# Tuning a minibinder for a Streptomyces repeat protein

A tryptophan set in a helix stands out among the strands and glycine-rich loops of the binding site on our target, a repeat domain-containing protein from Streptomyces. Facing it is a 66-residue minibinder. Nothing here is measured: all structures and binding effects are computational predictions.

Target sequence: MNFTREVGGGWTGMDKVAAADFNGDGDGDLVATKKTTGELFLYIGNGKGGFKSTDDIGHGWTGIEQLAAGDFTGDGKADIVAVNKTDATLHLYTGNGSGVTHTKQIGSGWSKMTNLAAGDFNGDNRADVIATREDTGSLLLYPGTSGGGIGSGIEIGTSFNVMSHLTLTDINSDGRADVVAINRNSGDLFLYTSKSNSLNSGTAIGHGWNTFKHLI

Starting binder: MILYESPNIKIKEEDGDYVLIFKPKSKPEEEYPYLRLPKEEFEKSNAKLIVVDIDGILFTINFKEQ

In silico complex, binder last:
Amino acid sequence: MNFTREVGGGWTGMDKVAAADFNGDGDGDLVATKKTTGELFLYIGNGKGGFKSTDDIGHGWTGIEQLAAGDFTGDGKADIVAVNKTDATLHLYTGNGSGVTHTKQIGSGWSKMTNLAAGDFNGDNRADVIATREDTGSLLLYPGTSGGGIGSGIEIGTSFNVMSHLTLTDINSDGRADVVAINRNSGDLFLYTSKSNSLNSGTAIGHGWNTFKHLI
Amino acid sequence: MILYESPNIKIKEEDGDYVLIFKPKSKPEEEYPYLRLPKEEFEKSNAKLIVVDIDGILFTINFKEQ
């Protein structure tokens, strides 16, 4: 049993990171935005926890508040959804395997949304969007639709405004992305397995995750 | 059983789980953050890359068998 691990210093210059299969080879890749320049970098995974290439694929990403990655267009190559910082609109950027291109606005009124994540939550092979509505604590599912859009929000959880570092991944191999998040009050890491358009009860799978700015 | 150890991370197998223990310099050992992953479920999942940012260091963890 082998773990492949890479530990990279210098990531303090990156402010937004998302993981998905951008080039369609079945291996996880990363995109990251450089905080000072707004460059978007694509890191093509080697299937072993490392990267076989790194490419500068865009600029202007200082204007983005949040981003998430998933296959919204159904072509087997990850896309990006992103919240515009200035007007709080949600936009689709379509991936072609080696880069992304802005396609369209897919939402508005996202100024109170946090914990943006993407993945195939309901198992229909299209990426969905989830986010926390900060002022109510509602965790909302926005199902992906044909053509790369999203549907109406569905409440799938409550009190998620105490959660941070929310991500989607299929932990139990049932074809539906599950929720992993940190409760920043307790420091517990929770797993919530998905059940179509809802979540099962959370299970604590870790501890010690509250506040990493070297809290003493 | 310890599977991997470095100054920044320890990975062990315990009671059918992978246990990943991160070692931020700001915390004593008894307060190290950890996560516990069921080995059987995780080895058959589509989750191939775990990304964690601790103390400005990015950790990428791949459970895919080569």
């Amino acid at each position: 049993m082998n773990f492949t691990r890479e530990v990279g210093g210098g990531w303090t210059g990156m402010d937004k990171v998302a993981a998905a299969d951008f080039n369609g080879d079945g291996d996880g890749d990363l995109v990251a935005t450089k905080k000072t320049t707004g460059e978007l970098f694509l890191y093509i995974g080697n299937g072993k926890g490392g990267f076989k290439s790194t490419d500068d694929i865009g600029h202007g990403w200082t204007g983005i508040e949040q981003l998430a990655a998933g296959d919204f267009t159904g072509d087997g190559k990850a896309d990006i959804v992103a919240v515009n910082k200035t007007d709080a609109t949600l936009h689709l950027y379509t991936g072609n395997g080696s880069g992304v291109t802005h396609t369209k606005q897919i939402g508005s009124g996202w100024s109170k949304m946090t914990n943006l994540a993407a993945g195939d939550f309901n198992g229909d092979n299209r990426a969905d969007v989830i986010a926390t509505r900060e002022d109510t604590g509602s965790l909302l599912l926005y199902p992906g639709t044909s053509g790369g859009g999203i549907g109406s929000g569905i409440e799938i959880g409550t009190s998620f405004n105490v959660m941070s570092h929310l991500t989607l991944t299929d932990i139990n191999s049932d074809g539906r992305a599950d929720v992993v998040a940190i409760n920043r009050n307790s420091g517990d890491l929770f797993l919530y397995t998905s059940k179509s358009n809802s979540l099962n009860s959370g299970t604590a799978i870790g501890h010690g995750w509250n506040t990493f700015k070297h809290l003493i | 059983m310890i599977l991997y150890e470095s100054p920044n991370i320890k990975i062990k197998e315990e009671d059918g789980d992978y246990v990943l223990i991160f070692k931020p310099k700001s915390k004593p050992e008894e307060e190290y953050p950890y996560l516990r992953l069921p080995k059987e479920e995780f080895e058959k999942s589509n989750a191939k890359l775990i990304v964690v940012d601790i103390d400005g260091i990015l950790f990428t963890i791949n459970f895919k068998e080569q």

Every mutation is in the binder. Each variant is built on the working design, meaning the best so far, and compared with it.

1. What does Leu35Lys do? Predicted affinity decreases. Leu35 sits on a binder strand against target Leu189 and Trp209, and with lysine there the binder cannot be placed reliably. A charge is probably costly between these hydrophobic neighbours, so leucine stays.

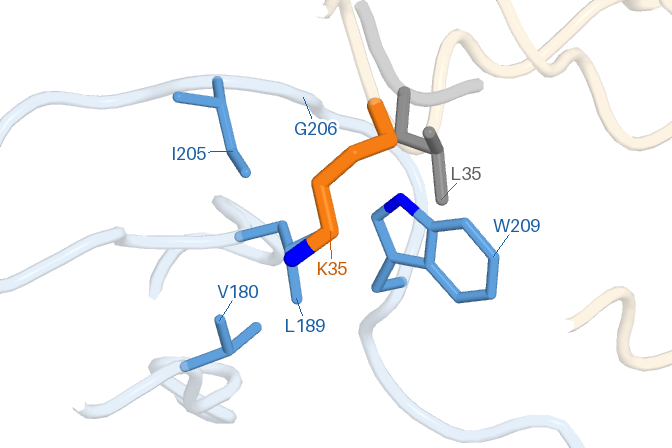
Leu35Lys overlaid on the earlier pose near target Leu189 and Trp209, with the old side chain gray, the new one orange and target residues blue. Each close-up shows one of several predicted models, with close polar atoms joined by dashes; the text goes by what most predictions agree on, which may be fewer bonds.

2. How does Tyr34Trp + Ser45Thr + Leu58Glu fare? It lowers predicted affinity and leaves the binding mode uncertain. In the working design, Tyr34 lies against target Gly206 and His207, Ser45 against target Ile171, and Leu58 against target Trp11. A carboxylate may be a poor partner for that tryptophan ring, though any of the three mutations could be responsible.

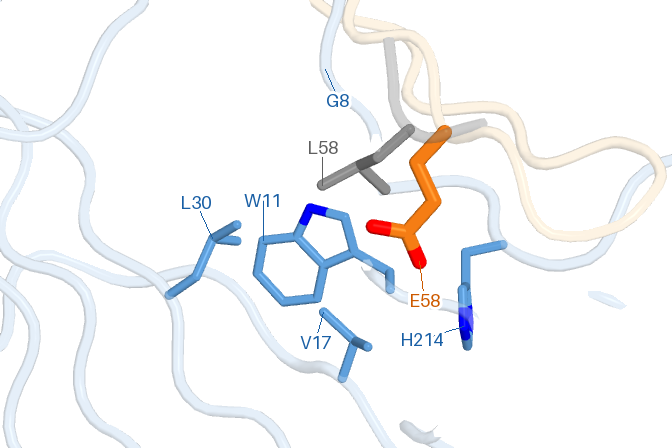
Leu58Glu with target Gly8, Trp11 and His214.

3. What comes of Pro24Leu + Ile54Leu + Ile57Leu? Predicted affinity increases greatly, and this becomes the working design. Loop position 24, previously without a steady contact, now grazes target Thr211. Position 54 exchanges a light touch on target Phe212 for packing against Thr211, while strand position 57 leaves target Val7 to skim Glu6, Gly8 and Gly9. The whole binder shifts, and its Asn8 gains a hydrogen bond to target Glu6. The benefit may come from this new seating, but no single leucine can be credited.

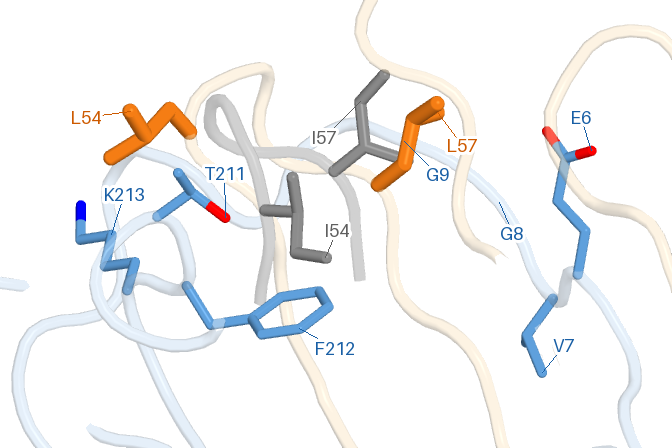
Ile54Leu and Ile57Leu with target Glu6, Val7, Thr211 and Phe212.

4. What happens with Pro33Gln + Ile50Met + Asp53Ile? There is a large decrease in predicted affinity. Loop residue Pro33 and strand residue Asp53 both meet target Phe212 in the working design, and Ile50 pairs its backbone with target Ile216. The variant alters all three at once and yields no dependable complex, so the cause is unresolved.

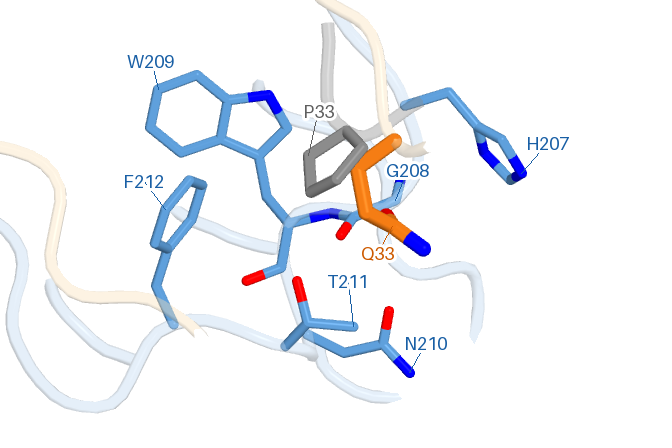
Pro33Gln overlaid on the earlier pose near target Gly208, Trp209 and Phe212.

5. Where does Tyr34Leu + Lys48Ser lead? Predicted affinity decreases sharply, with no clear docking arrangement. Before the change, the Tyr34 backbone hydrogen-bonds to target His207 and Trp209, and the Lys48 backbone to target Thr169. Other residues could make those bonds too, so the loss may involve tyrosine's packing along target Gly206 and His207, although Lys48Ser cannot be ruled out.

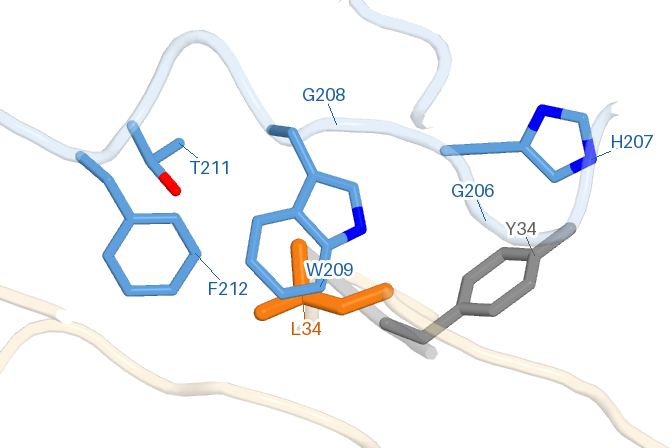
Tyr34Leu with target Gly206, His207 and Trp209.

6. What about Asn62Leu alone? It brings a steep decrease in predicted affinity. Asn62, on the binder's last strand, pairs its backbone with target Phe3, whereas the leucine variant finds no convincing placement. The two side chains are similar in size, which suggests that the polar amide matters here.

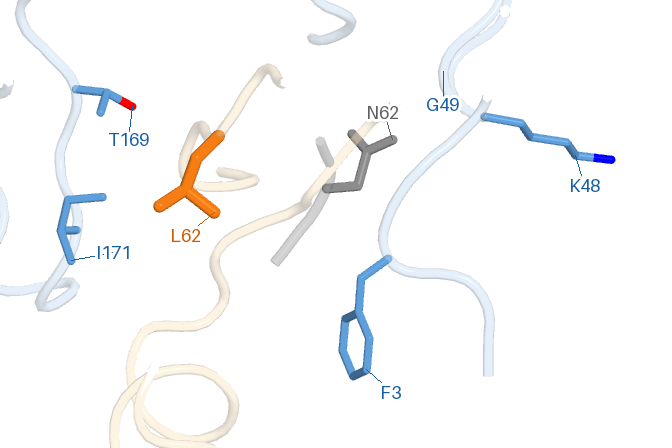
Asn62Leu overlaid on the earlier pose near target Phe3, Lys48 and Gly49.

7. What is the effect of Pro33Leu + Val52Tyr + Leu57Ser? Predicted affinity decreases greatly, and the binder's position becomes uncertain. In the working design, Pro33 rests on target Gly208 and Phe212, and Leu57 makes only glancing contacts. Val52 nestles against target Trp11 and His214 while its backbone pairs with Lys213 and His214. Tyrosine could be too bulky for that spot, but its effect is not isolated.

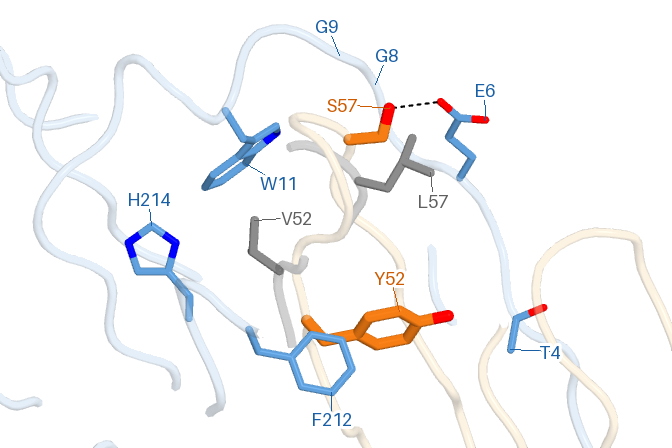
Val52Tyr and Leu57Ser with target Glu6, Gly8, Trp11 and His214.

8. How does Lys10Leu + Ile50Thr compare? Predicted affinity increases, and both mutations are carried forward. Strand position 10 has no lasting target contact before or after. Thr50, beta-branched like isoleucine and well suited to a strand, keeps the backbone pairing and packing with target Ile216. Elsewhere, binder Ile9, Lys27 and Ala47 gain contacts with target Arg5, Thr211 and Thr169, respectively, so the benefit may be indirect.

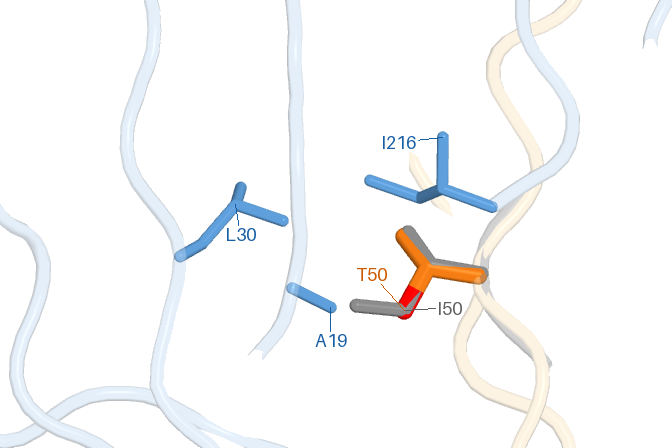
Ile50Thr with target Ala19, Leu30 and Ile216.

9. What does Asn62Leu do in this new background? Once again, predicted affinity decreases sharply. Here Asn62 lies against target Phe3 and hydrogen-bonds to its backbone, and leucine gives no trustworthy complex. The repeat strengthens the inference that this position prefers a polar side chain.

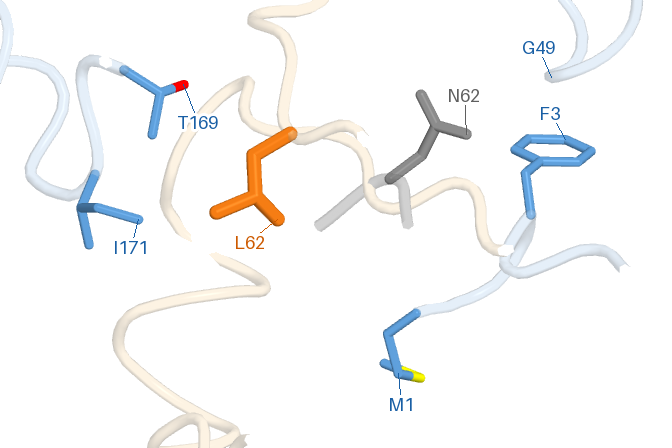
Asn62Leu overlaid on the earlier pose near target Met1, Phe3 and Gly49.

10. What follows from Glu41Val? Predicted affinity increases, so valine joins the working design. Both side chains, on the binder's helix, only brush target Ile171. Binder Ile9 gains a contact with target Glu6, and binder Ser45 a hydrogen bond to the backbone of target Asp170. Removing a charge near a hydrophobic residue may help, but the direct contact explains little.

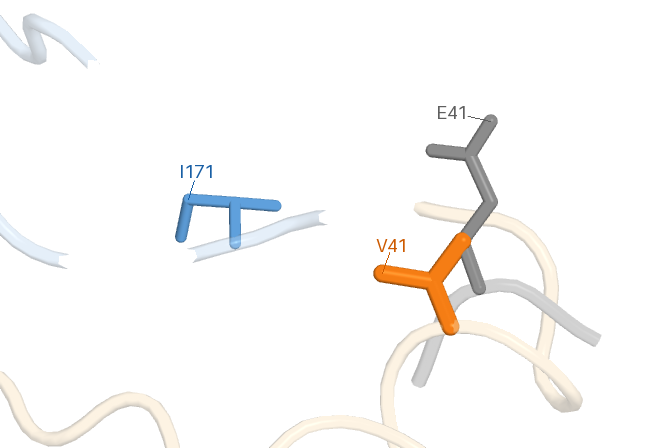
Glu41Val with target Ile171.

11. How does Ile11Thr + Pro33Tyr turn out? Predicted affinity decreases by a wide margin. Strand position 11 keeps target Phe3 but loses Met1, while Tyr33 retains proline's partners and adds target Trp209. Binder Asn8, Ile9 and Lys27, however, lose packing with target Glu6, Arg5 and Thr211. An added aromatic contact may not repay losses across the interface.

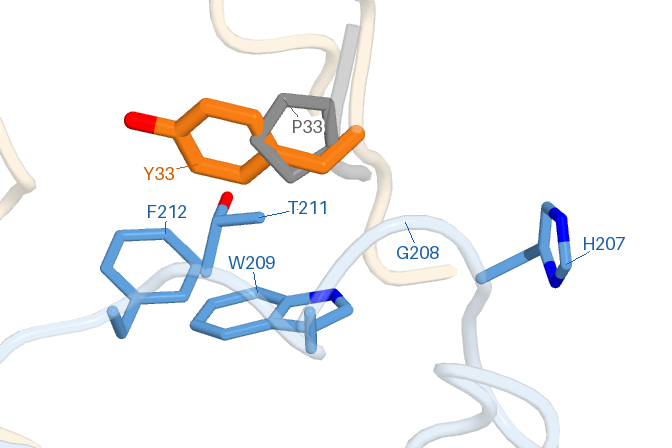
Pro33Tyr with target Gly208, Trp209 and Phe212.

12. And Ile9Asn + Ala47Lys? The result is a large decrease in predicted affinity. Ile9 spans target Thr4, Arg5 and Glu6, whereas asparagine just reaches Thr4. Loop position 47 trades target Thr169 and Ile171 for Asp170, without a salt bridge. Both mutations give up nonpolar packing, and either could account for the loss.

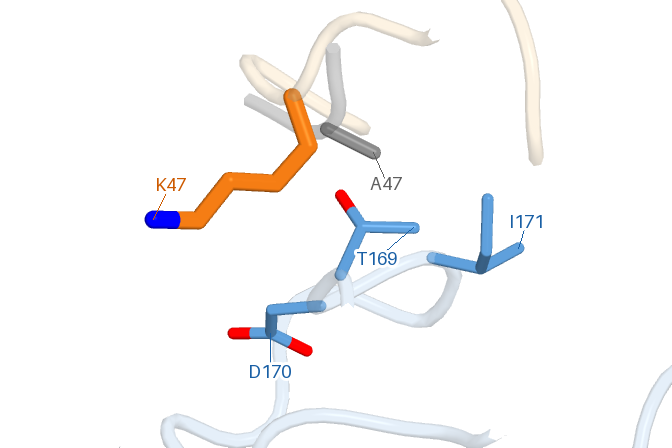
Ala47Lys with target Thr169, Asp170 and Ile171.

13. What does Ile11Met bring? Predicted affinity is essentially unchanged, and isoleucine stays. Ile11 touches target Met1 and Phe3, while the more flexible methionine holds no steady contact. Those contacts seem dispensable, or are offset by a new backbone bond between binder Leu54 and target Thr211.

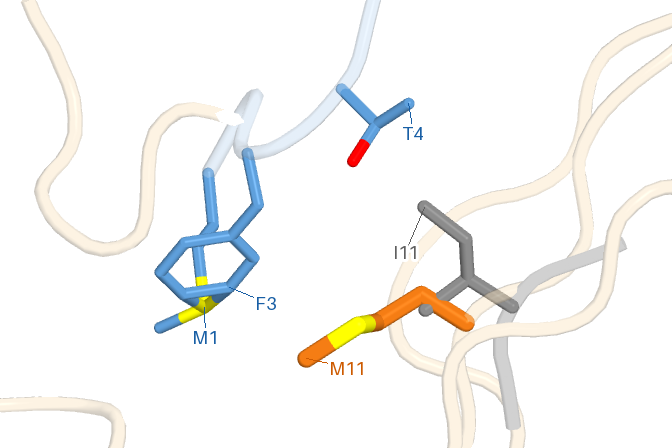
Ile11Met with target Met1, Phe3 and Thr4.

14. How does the binder respond to Tyr34Gln + Ser45Thr + Val52Ile? Its predicted affinity decreases. Gln34 preserves the backbone bonds but loses target Gly206. Thr45 adds packing with target Ile171 and a hydrogen bond to Ser173, and Ile52 keeps valine's partners. Binder Leu54 also loses target Thr211. The lost packing may outweigh the gains, though the mutations cannot be separated.

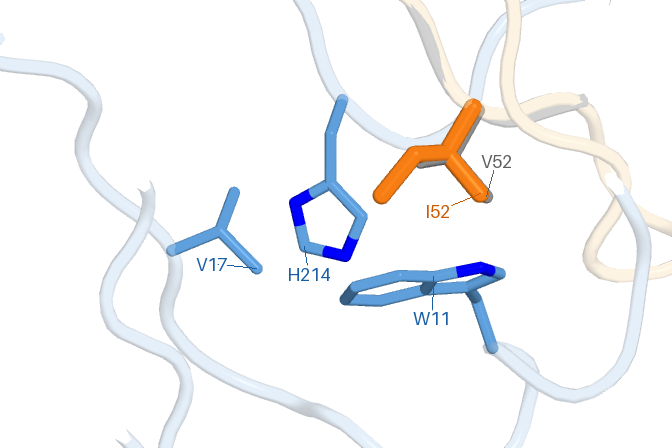
Val52Ile with target Trp11, Val17 and His214.

15. What results from Ile11Phe + Thr60Glu? Predicted affinity stays about level, and neither mutation is kept. Phe11 holds target Phe3 but not Met1. Glu60 loses target Val7 yet retains hydrogen bonds to the backbones of target Arg5 and Gly49. Intact strand pairing may be why the charge is tolerated.

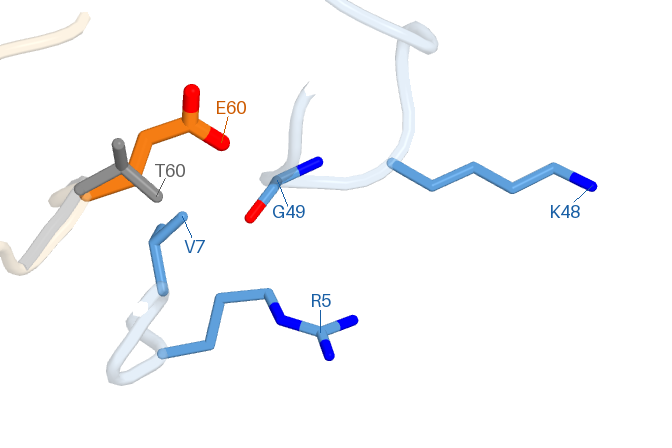
Thr60Glu with target Arg5, Val7, Lys48 and Gly49.

The best design overall is variant 10, with predicted affinity far above the start and a confidently modelled interface. It carries Lys10Leu + Pro24Leu + Glu41Val + Ile50Thr + Ile54Leu + Ile57Leu.

Final binder: MILYESPNILIKEEDGDYVLIFKLKSKPEEEYPYLRLPKEVFEKSNAKLTVVDLDGLLFTINFKEQ

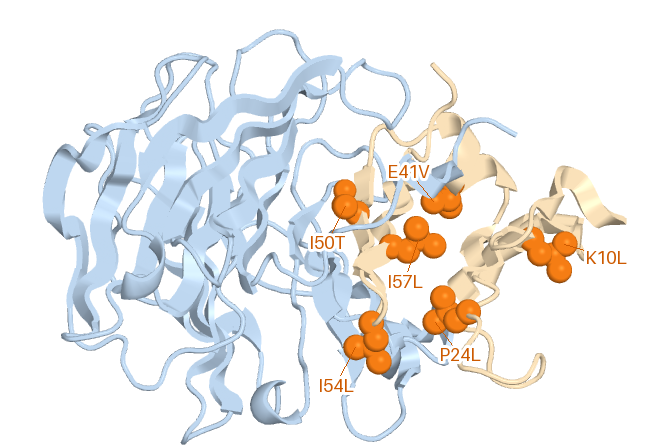
The final complex, with the target pale blue, the binder pale orange and side chains that differ from the start as orange spheres.

What does this target want? The predictions favor a binder that pairs backbones with three target segments: binder Tyr34 and Arg36 with target His207 and Ile205, binder Thr50 and Val52 with the target's C-terminal strand, and binder Leu58, Thr60 and Asn62 with its N-terminal stretch.

Around that framework, they favor moderately sized hydrophobic side chains at binder positions 9, 35, 52, 54, 57 and 58, along with proline at 33, tyrosine at 34 and a small residue at 47. Most of this evidence comes from combined mutations. The preferences isolated by single changes are leucine over lysine at 35, valine over glutamate at 41, and asparagine over leucine at 62. Position 11 appears to accept other hydrophobic residues.

The models argue against putting charge beside target Trp209 and, less certainly, Trp11. They also discourage enlarging binder positions 33 and 52, since every variant that does so has lower predicted affinity, even when it gains contacts.